Editing a nanobody against a short-chain dehydrogenase/reductase

The target is a short-chain dehydrogenase/reductase (SDR) from Pseudomonadota.

Target sequence: MNRTSKKVAVIAGVGEGLGQAIARRFAPDYHVVMFARDLEKLQGYAAQLREAGGEATGMKVDLRVEREIVEALATIEQEIGPIEVAVYNAGAQHRKPLLEISGDAFEKVWRLGAFGAFVFGREAVRHMEPRGKGTILFTGATSSLRGGANFGAFAAAKFATRAVIQSIAREFGPKGIHAATVIIDGAVNMPAIHRLFPDLAKSMPPDGMLSTDEVAETYYQIHRQHRSAWTLEADLRPYSEKF

Starting nanobody, numbered sequentially: QVQLVESGGGLVQAGDSLRLSCAASGRTYSIFLAAWFRQAPGKEREFVAAILIDRGRAYYADSVRGRFTISKDNAKNTVNLRMNSLKSEDTAIYYCAASTINLSGGSSSPDPYNYWGQGTQVTVSS

Predicted structure:
């Protein structure tokens, strides 16, 4: 059995924005495993990391399906290496007037944003706890801090993930598991903004949007914290953001 | 879907102020970004200002920065453009535009602004 000697950083929810930046930041020190539904895109991201000298694997995982999350994390432990870092970065923003949010839509938003995060965190702990070591990070949003008008479903999911992290931290922190939420309270500087809205991008003040690389650095630094001074929750926003 | 109707245009003298309003109706909760563009006779349509609806964050073309202010009024479903220190160069038809494109997912739309108003004329005489 040909298992790498590197420990694993698994990132759930990887696209062209923050998820890929997180993967890139962990790649120098970890075998990076990326979860998303589009395997072809993941294979491209993995190839880019390998070209830069890293070890990387893409795995097709539907984060709304409990069994797929459970099996993927088990496969990593059995076939790649021990999971030291687990980042849940998946979620789709949902905005709709309260009276127009169907029960079905609410459940779908919760399924990806909260249920998937819960299963991912639970199984990460299951594998980390016997070793007494590991870091679990959940990506939050403005809706983790405040339930804005029309964000009832999305905010419910984001508040729920904060609750799960707090519970993990209290139960497993004494056992060596670092759990934290990184709240992204601002517009993220994504490549799509520059492609679709070039005039908007040109008109922005310097550093007016969150740099994905600078945000990813915060994830890495939280992971490296000494256990005597662990972060539970960090809020990130551009210097010019009003909040 | 979404309908946009501009108002507030007119004839003013250089140095004057004017306030344009863009009233949105229909599925207005779906608007991510609202913007003002303008088009002078014989010229291409150019960007003036934009506002991110959820955060209220505003952006401006260099030619109007410091003179124009874009804002939103959620209660009235309007996006407003306050234009101060008007110059003859500001003479144009001003258009309100909106986008419902989700920037976190790849978009196949060739035109990022899906909705446009009919325009309102602003004329600045010297």
């Amino acid at each position: 059995m040909n298992r790498t000697s590197k420990k694993v950083a698994v990132i759930a929810g990887v696209g062209e924005g923050l998820g890929q930046a997180i993967a890139r930041r962990f790649a120098p020190d970890y075998h990076v495993v990326m979860f998303a539904r589009d395997l072809e895109k993941l294979q491209g991201y993995a190839a880019q990391l390998r070209e830069a000298g890293g070890e990387a694997t893409g795995m097709k995982v539907d984060l709304r399906v409990e069994r797929e999350i459970v099996e993927a994390l088990a496969t990593i432990e059995q076939e790649i290496g021990p999971i030291e870092v687990a980042v849940y970065n998946a979620g789709a923003q949902h905005r709709k007037p309260l009276l127009e949010i169907s029960g079905d839509a609410f459940e779908k938003v919760w399924r990806l944003g909260a249920f998937g995060a819960f299963v991912f965190g639970r199984e990460a702990v299951r594998h980390m706890e016997p070793r007494g070591k590991g870091t679990i990070l959940f990506t939050g949003a403005t809706s983790s801090l405040r339930g804005g008008a029309n964000f009832g479903a999305f905010a419910a999911a984001k508040f729920a993930t904060r609750a799960v992290i707090q519970s993990i931290a209290r139960e497993f922190g004494p056992k060596g598991i670092h759990a934290a939420t990184v709240i992204i309270d601002g517009a993220v500087n994504m490549p799509a903004i520059h492609r679709l809205f070039p005039d908007l991008a040109k008109s922005m003040p310097p550093d007016g949007m969150l740099s994905t690389d600078e945000v990813a650095e915060t994830y890495y630094q939280i992971h490296r914290q000494h256990r005597s001074a662990w972060t539970l929750e960090a809020d990130l926003r551009p210097y010019s953001e009003k909040f | 879907q979404v309908q946009l109707v501009e108002s507030g245009g007119g004839l003013v003298q250089a140095g004057d102020s004017l306030r344009l309003s863009c009233a949105a109706s229909g599925r207005t909760y779906s608007i991510f970004l609202a913007a003002w563009f303008r088009q002078a006779p014989g010229k291409e349509r150019e960007f003036v200002a934009a506002i991110l609806i959820d955060r209220g964050r505003a952006y401006y073309a260099d030619s109007v920065r410091g003179r124009f202010t874009i804002s939103k009024d959620n209660a009235k479903n309007t996006v407003n453009l306050r234009m101060n220190s008007l110059k003859s160069e500001d003479t144009a038809i001003y258009y309100c535009a909106a986008s419902t494109i989700n920037l976190s997912g790849g978009s196949s739309s060739p035109d990022p602004y899906n909705y446009w108003g009919q325009g309102t004329q602003v004329t600045v005489s010297s």

All structures and outcomes here are model predictions, not experimental measurements.

Q: Is the Gly105Trp variant, edited in CDR3, predicted to gain or lose affinity compared with the baseline, the best design so far?

A: Neither; predicted affinity is about the same, and the edit is not kept. Neither glycine nor tryptophan makes a lasting contact with the target, so the large ring seems to have nothing to grip.

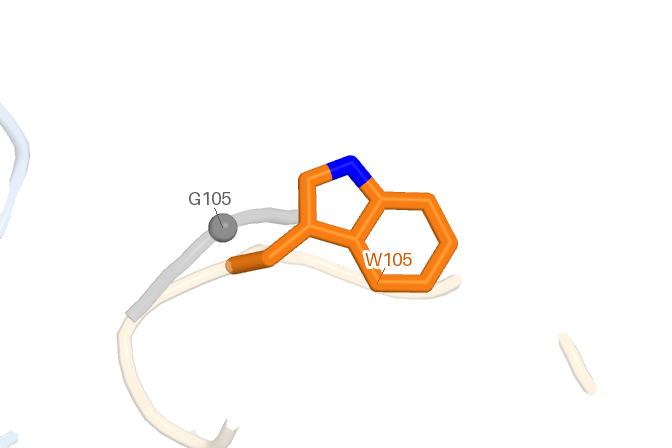
Gly105Trp, with the old side chain gray and the new one orange; target residues, blue in close-ups, are too distant to appear here. Only one of the repeated predictions is pictured each time, with dashes for its possible hydrogen bonds; the discussion ignores those that don't recur across predictions.

Q: Would one expect the Pro112Arg variant, also in CDR3, to bind less well than the baseline?

A: Yes, far weaker binding is predicted, and the edit is dropped. Proline rests against the target's Leu196 and Phe197, whereas the variant has no reliable placement. A compact, nonpolar ring probably suits this greasy surface better than a long, charged chain.

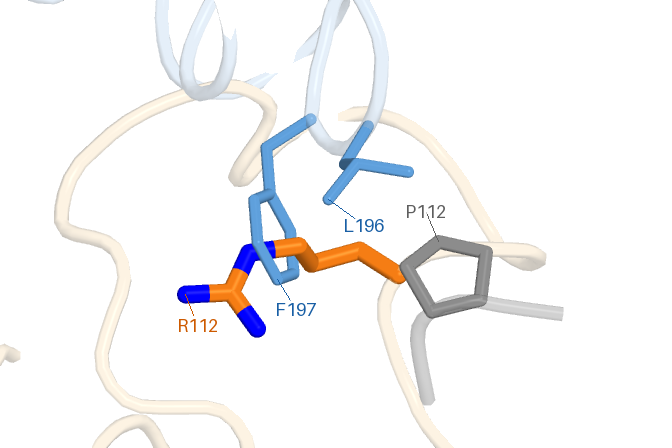
Pro112Arg, overlaid on the earlier pose, with target Leu196 and Phe197.

Q: Which is predicted to bind more tightly, the baseline or a variant with Tyr59Asp in CDR2 and Ser104Ile in CDR3?

A: The baseline, by a wide margin, so it stays. Tyr59 lies against the target's Leu200, Ser203, Met204 and Pro205, while Ser104 only grazes its Met190. The variant cannot be placed with confidence. Trading a broad ring for a small charge is the likelier cause, though the edits are not tested separately.

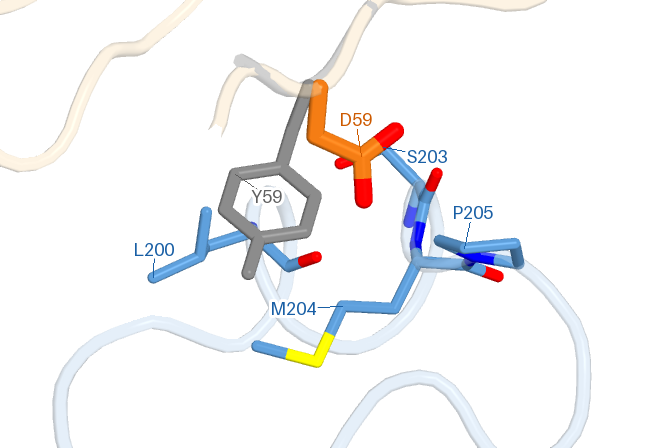
Tyr59Asp, overlaid on the earlier pose, with target Leu200, Ser203, Met204 and Pro205.

Q: Does the Leu103Arg variant, in CDR3, gain or lose predicted affinity?

A: It loses a great deal of predicted affinity and is set aside. Leucine nestles against the target's Ile193 and Phe197; with arginine, no dependable pose emerges. Positive charge may be unwelcome beside these hydrophobic residues and the target's nearby Arg95.

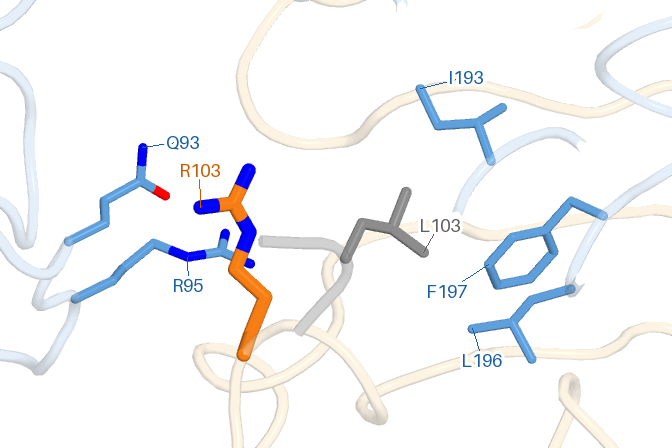
Leu103Arg, overlaid on the earlier pose, with target Gln93, Arg95, Ile193, Leu196 and Phe197.

Q: Is a variant with Tyr29Trp in CDR1 and Leu52Phe in CDR2 expected to bind less well than the baseline?

A: No, better binding is predicted, and both edits enter the baseline. Like tyrosine, Trp29 leans on the target's Lys96 and Pro97 and makes a backbone hydrogen bond to its Arg95. Leu52 only brushes the target's Ala187, but Phe52 reaches Leu200 and Met204. The nanobody's Arg57 also gains a salt bridge to target Glu241. Larger rings plausibly cover more nonpolar surface, but neither edit can be credited alone.

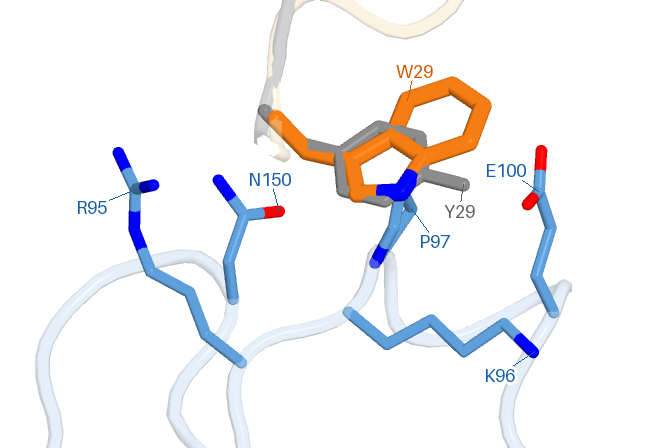
Tyr29Trp with target Arg95, Lys96, Pro97, Glu100 and Asn150.

Q: Compare the Arg55Asn variant, in CDR2, with this baseline: which is modelled to bind more tightly?

A: Neither; they look equivalent, and Arg55 stays. Arginine hydrogen-bonds to the target's Thr142 and forms salt bridges with Asp185 and Glu241, but also sits near its positive Arg146. Asparagine merely skims Glu241, against which the nanobody's Arg57 now packs. Relief from repulsion may offset the lost bonds.

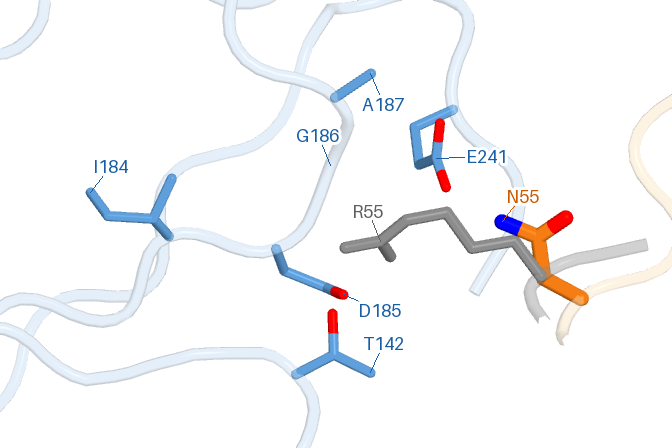
Arg55Asn with target Thr142, Asp185, Gly186 and Glu241 among the residues drawn.

Q: Is the Arg57Ser variant, also in CDR2, predicted to gain or lose affinity?

A: It gains predicted affinity and becomes the baseline. Arginine has a hydrogen bond to the backbone of target Ser240 and a salt bridge to Glu241, while serine hardly reaches Glu241. The contacts do not explain the gain, though holding a flexible arginine in place may cost more than its bonds return.

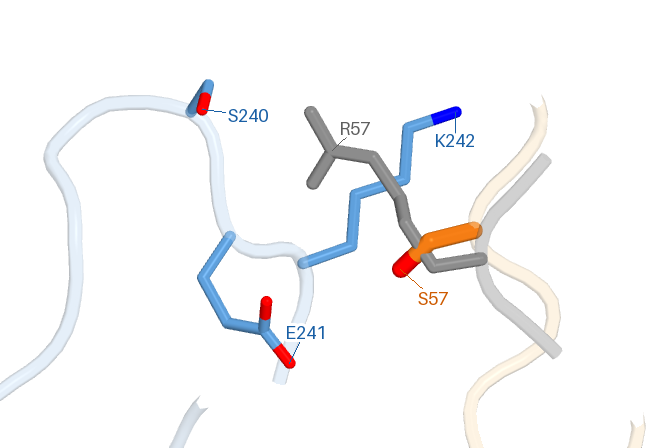
Arg57Ser with target Ser240, Glu241 and Lys242.

Q: Would one expect a variant with Ala50Ile in CDR2 and Tyr113Phe in CDR3 to bind less well than the baseline?

A: Yes, much weaker binding is predicted, and neither edit is kept. Ala50 lightly touches the target's Leu200 and Tyr113 rests on its Phe197, but neither replacement holds a stable contact. The nanobody shifts: its Leu33 and Phe52 leave target Leu200, and its Phe47 leaves Asp199. New contacts from its Thr28, Phe32 and Phe37 apparently do not compensate. Isoleucine may crowd the interface, or the tyrosine hydroxyl may matter.

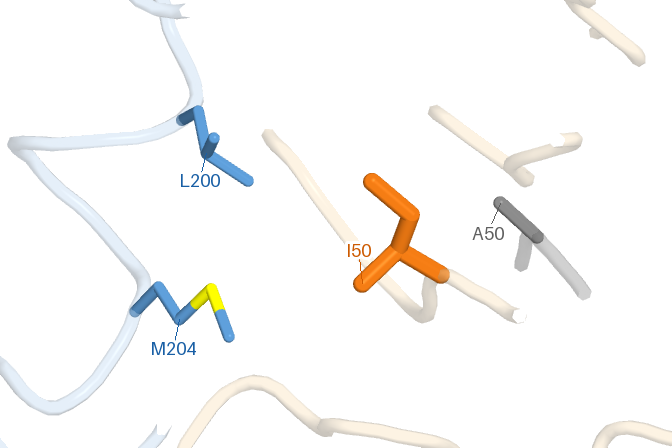
Ala50Ile with target Leu200 and Met204.

Q: Which has the tighter predicted binding, the Trp29Gln variant, in CDR1, or the baseline?

A: The baseline, by far, and Trp29 remains. Glutamine still touches the target's Lys96 but gives up Pro97 and the backbone hydrogen bond to Arg95, while the nanobody's Phe32 gains a contact with target Phe197. A flat ring, whether tyrosine or tryptophan, probably seats the backbone against this target loop in a way a flexible amide cannot.

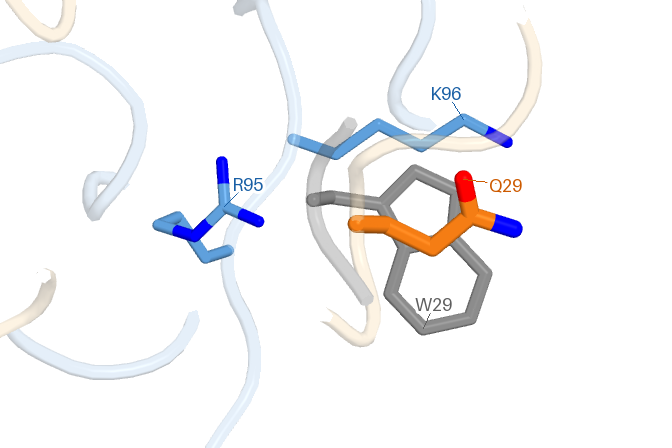
Trp29Gln, with the old binder overlaid on the new pose, beside target Arg95 and Lys96.

Q: Does a variant with Ser30Trp and Leu33Tyr, both in CDR1, gain or lose predicted affinity?

A: Its predicted affinity falls sharply, and both edits are discarded. Ser30 sits at the fringe of the target's Arg95, and Leu33 fits against its Phe197 and Leu200. The variant finds no convincing pose. Either enlarged side chain could be too bulky for its place.

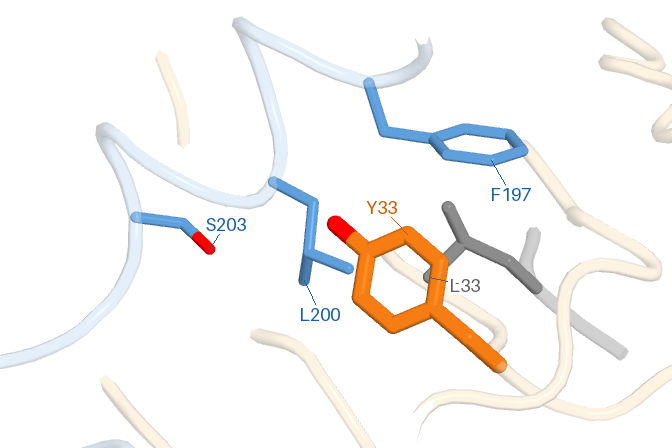
Leu33Tyr with target Phe197, Leu200 and Ser203.

Q: Is a variant with Phe32Leu in CDR1 and Pro112Gln in CDR3 expected to bind less well than the baseline?

A: Yes, far weaker binding is predicted, so the baseline stands. Leu32 packs against target Arg95, which phenylalanine scarcely meets. Gln112 retains proline's contacts with target Leu196 and Phe197 and adds a hydrogen bond to the Leu196 backbone. These contacts do not account for the loss. Together with Pro112Arg, the result suggests that proline's rigidity matters, although Phe32Leu may share the responsibility.

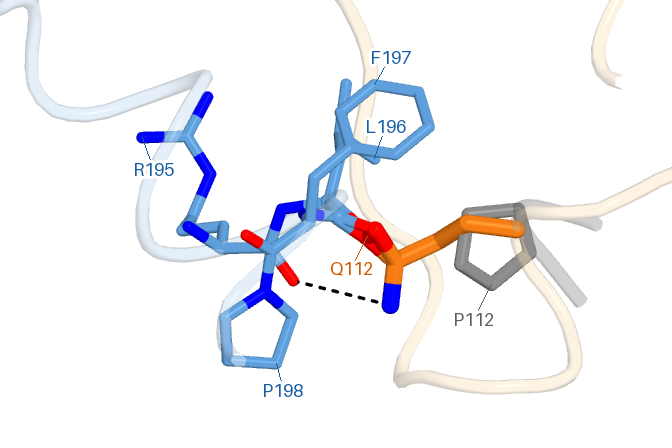
Pro112Gln with target Arg195, Leu196, Phe197 and Pro198.

Q: Compare the baseline with a variant carrying Trp29Tyr in CDR1 and Asn102Glu in CDR3: which is predicted to bind more tightly?

A: The baseline, which is retained. The restored tyrosine keeps tryptophan's contacts with the target's Arg95, Lys96 and Pro97, and Glu102 presses against target Gln93, which asparagine only grazes. The smaller ring may cover less surface, or the new charge may be poorly accommodated; the pair cannot tell us which.

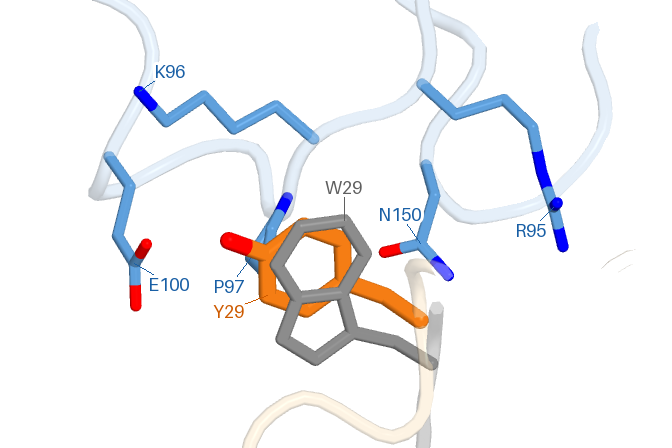
Trp29Tyr with target Arg95, Lys96, Pro97, Glu100 and Asn150.

Q: Is the Asp111Val variant, in CDR3, expected to gain or lose affinity?

A: It gains predicted affinity and is carried forward. Neither aspartate nor valine holds a contact with the target, but other contacts change. The nanobody's Leu103 moves from target Ile193 and Phe197 to Lys96, its Phe32 settles against Phe197, and its Ser108 hydrogen-bonds to the backbone of target Gln93. The benefit is probably indirect, through a reshaped CDR3.

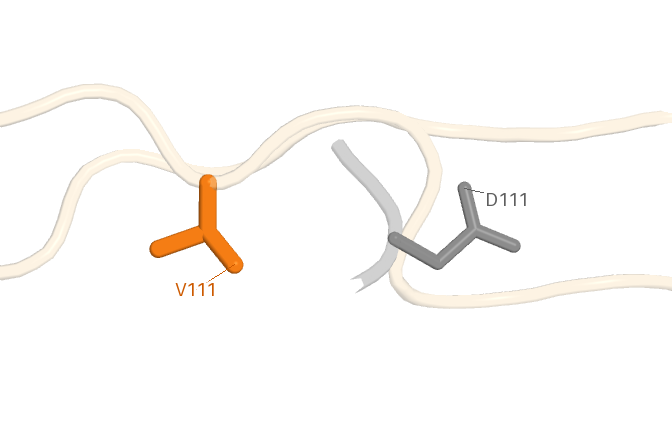
Asp111Val, with the old binder overlaid on the new pose and no target residue near enough to draw.

Q: Would one expect a variant with Asp54Tyr and Tyr59Lys, both in CDR2, to bind less well than the baseline?

A: Yes, much weaker binding is predicted, and the baseline is unchanged. Asp54 forms a salt bridge with the target's Arg95 and touches Phe151, while Tyr59 covers its Leu200, Ser203, Met204 and Pro205. No trustworthy pose is found for the variant. Losing the charge pair or putting lysine on a largely nonpolar patch could each be responsible.

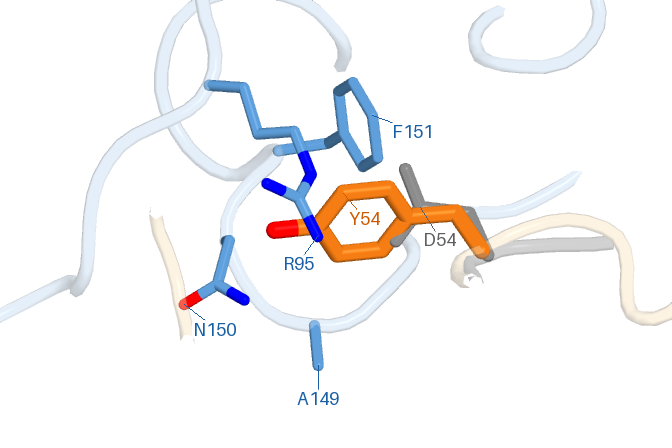
Asp54Tyr, overlaid on the earlier pose, with target Arg95, Ala149, Asn150 and Phe151.

The best design overall carries Tyr29Trp, Leu52Phe, Arg57Ser and Asp111Val. It is predicted to bind far better than the starting nanobody, with a confidently modelled interface.

Final sequence: QVQLVESGGGLVQAGDSLRLSCAASGRTWSIFLAAWFRQAPGKEREFVAAIFIDRGSAYYADSVRGRFTISKDNAKNTVNLRMNSLKSEDTAIYYCAASTINLSGGSSSPVPYNYWGQGTQVTVSS

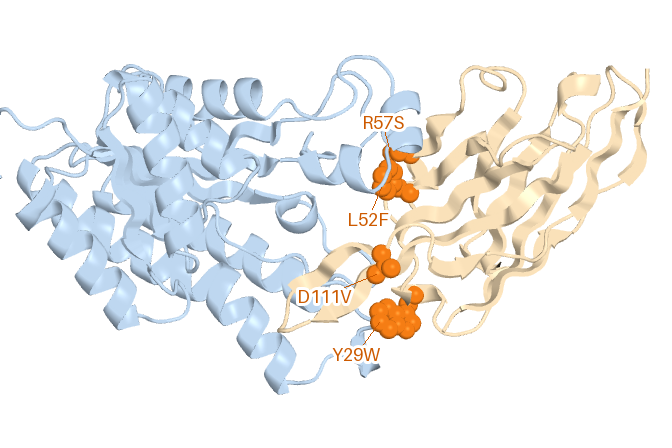
The final complex, with the target pale blue, the nanobody pale orange and the changed side chains as orange spheres.

The predictions favor nonpolar and aromatic cover for the target's partly helical stretch from Leu196 to Pro205. The nanobody's Phe32, Leu33, Pro110, Pro112 and Tyr113 gather around target Phe197, while its Phe52 and Tyr59 cover Leu200 and Met204. At the target's Arg95 to Pro97 loop, the favored design offers a large ring at position 29, backbone hydrogen bonds from positions 29 and 31, and a negative charge at 54.

Salt bridges to target Glu241 appear dispensable: asparagine serves about as well as arginine at nanobody position 55, and serine is preferred at 57. Valine is favored over aspartate at 111, despite making no direct contact. The predictions argue against arginine at 103 or 112 and glutamine at 29. More tentatively, since the evidence comes from paired edits, they discourage charge at 59 and extra bulk at 30, 33 or 50.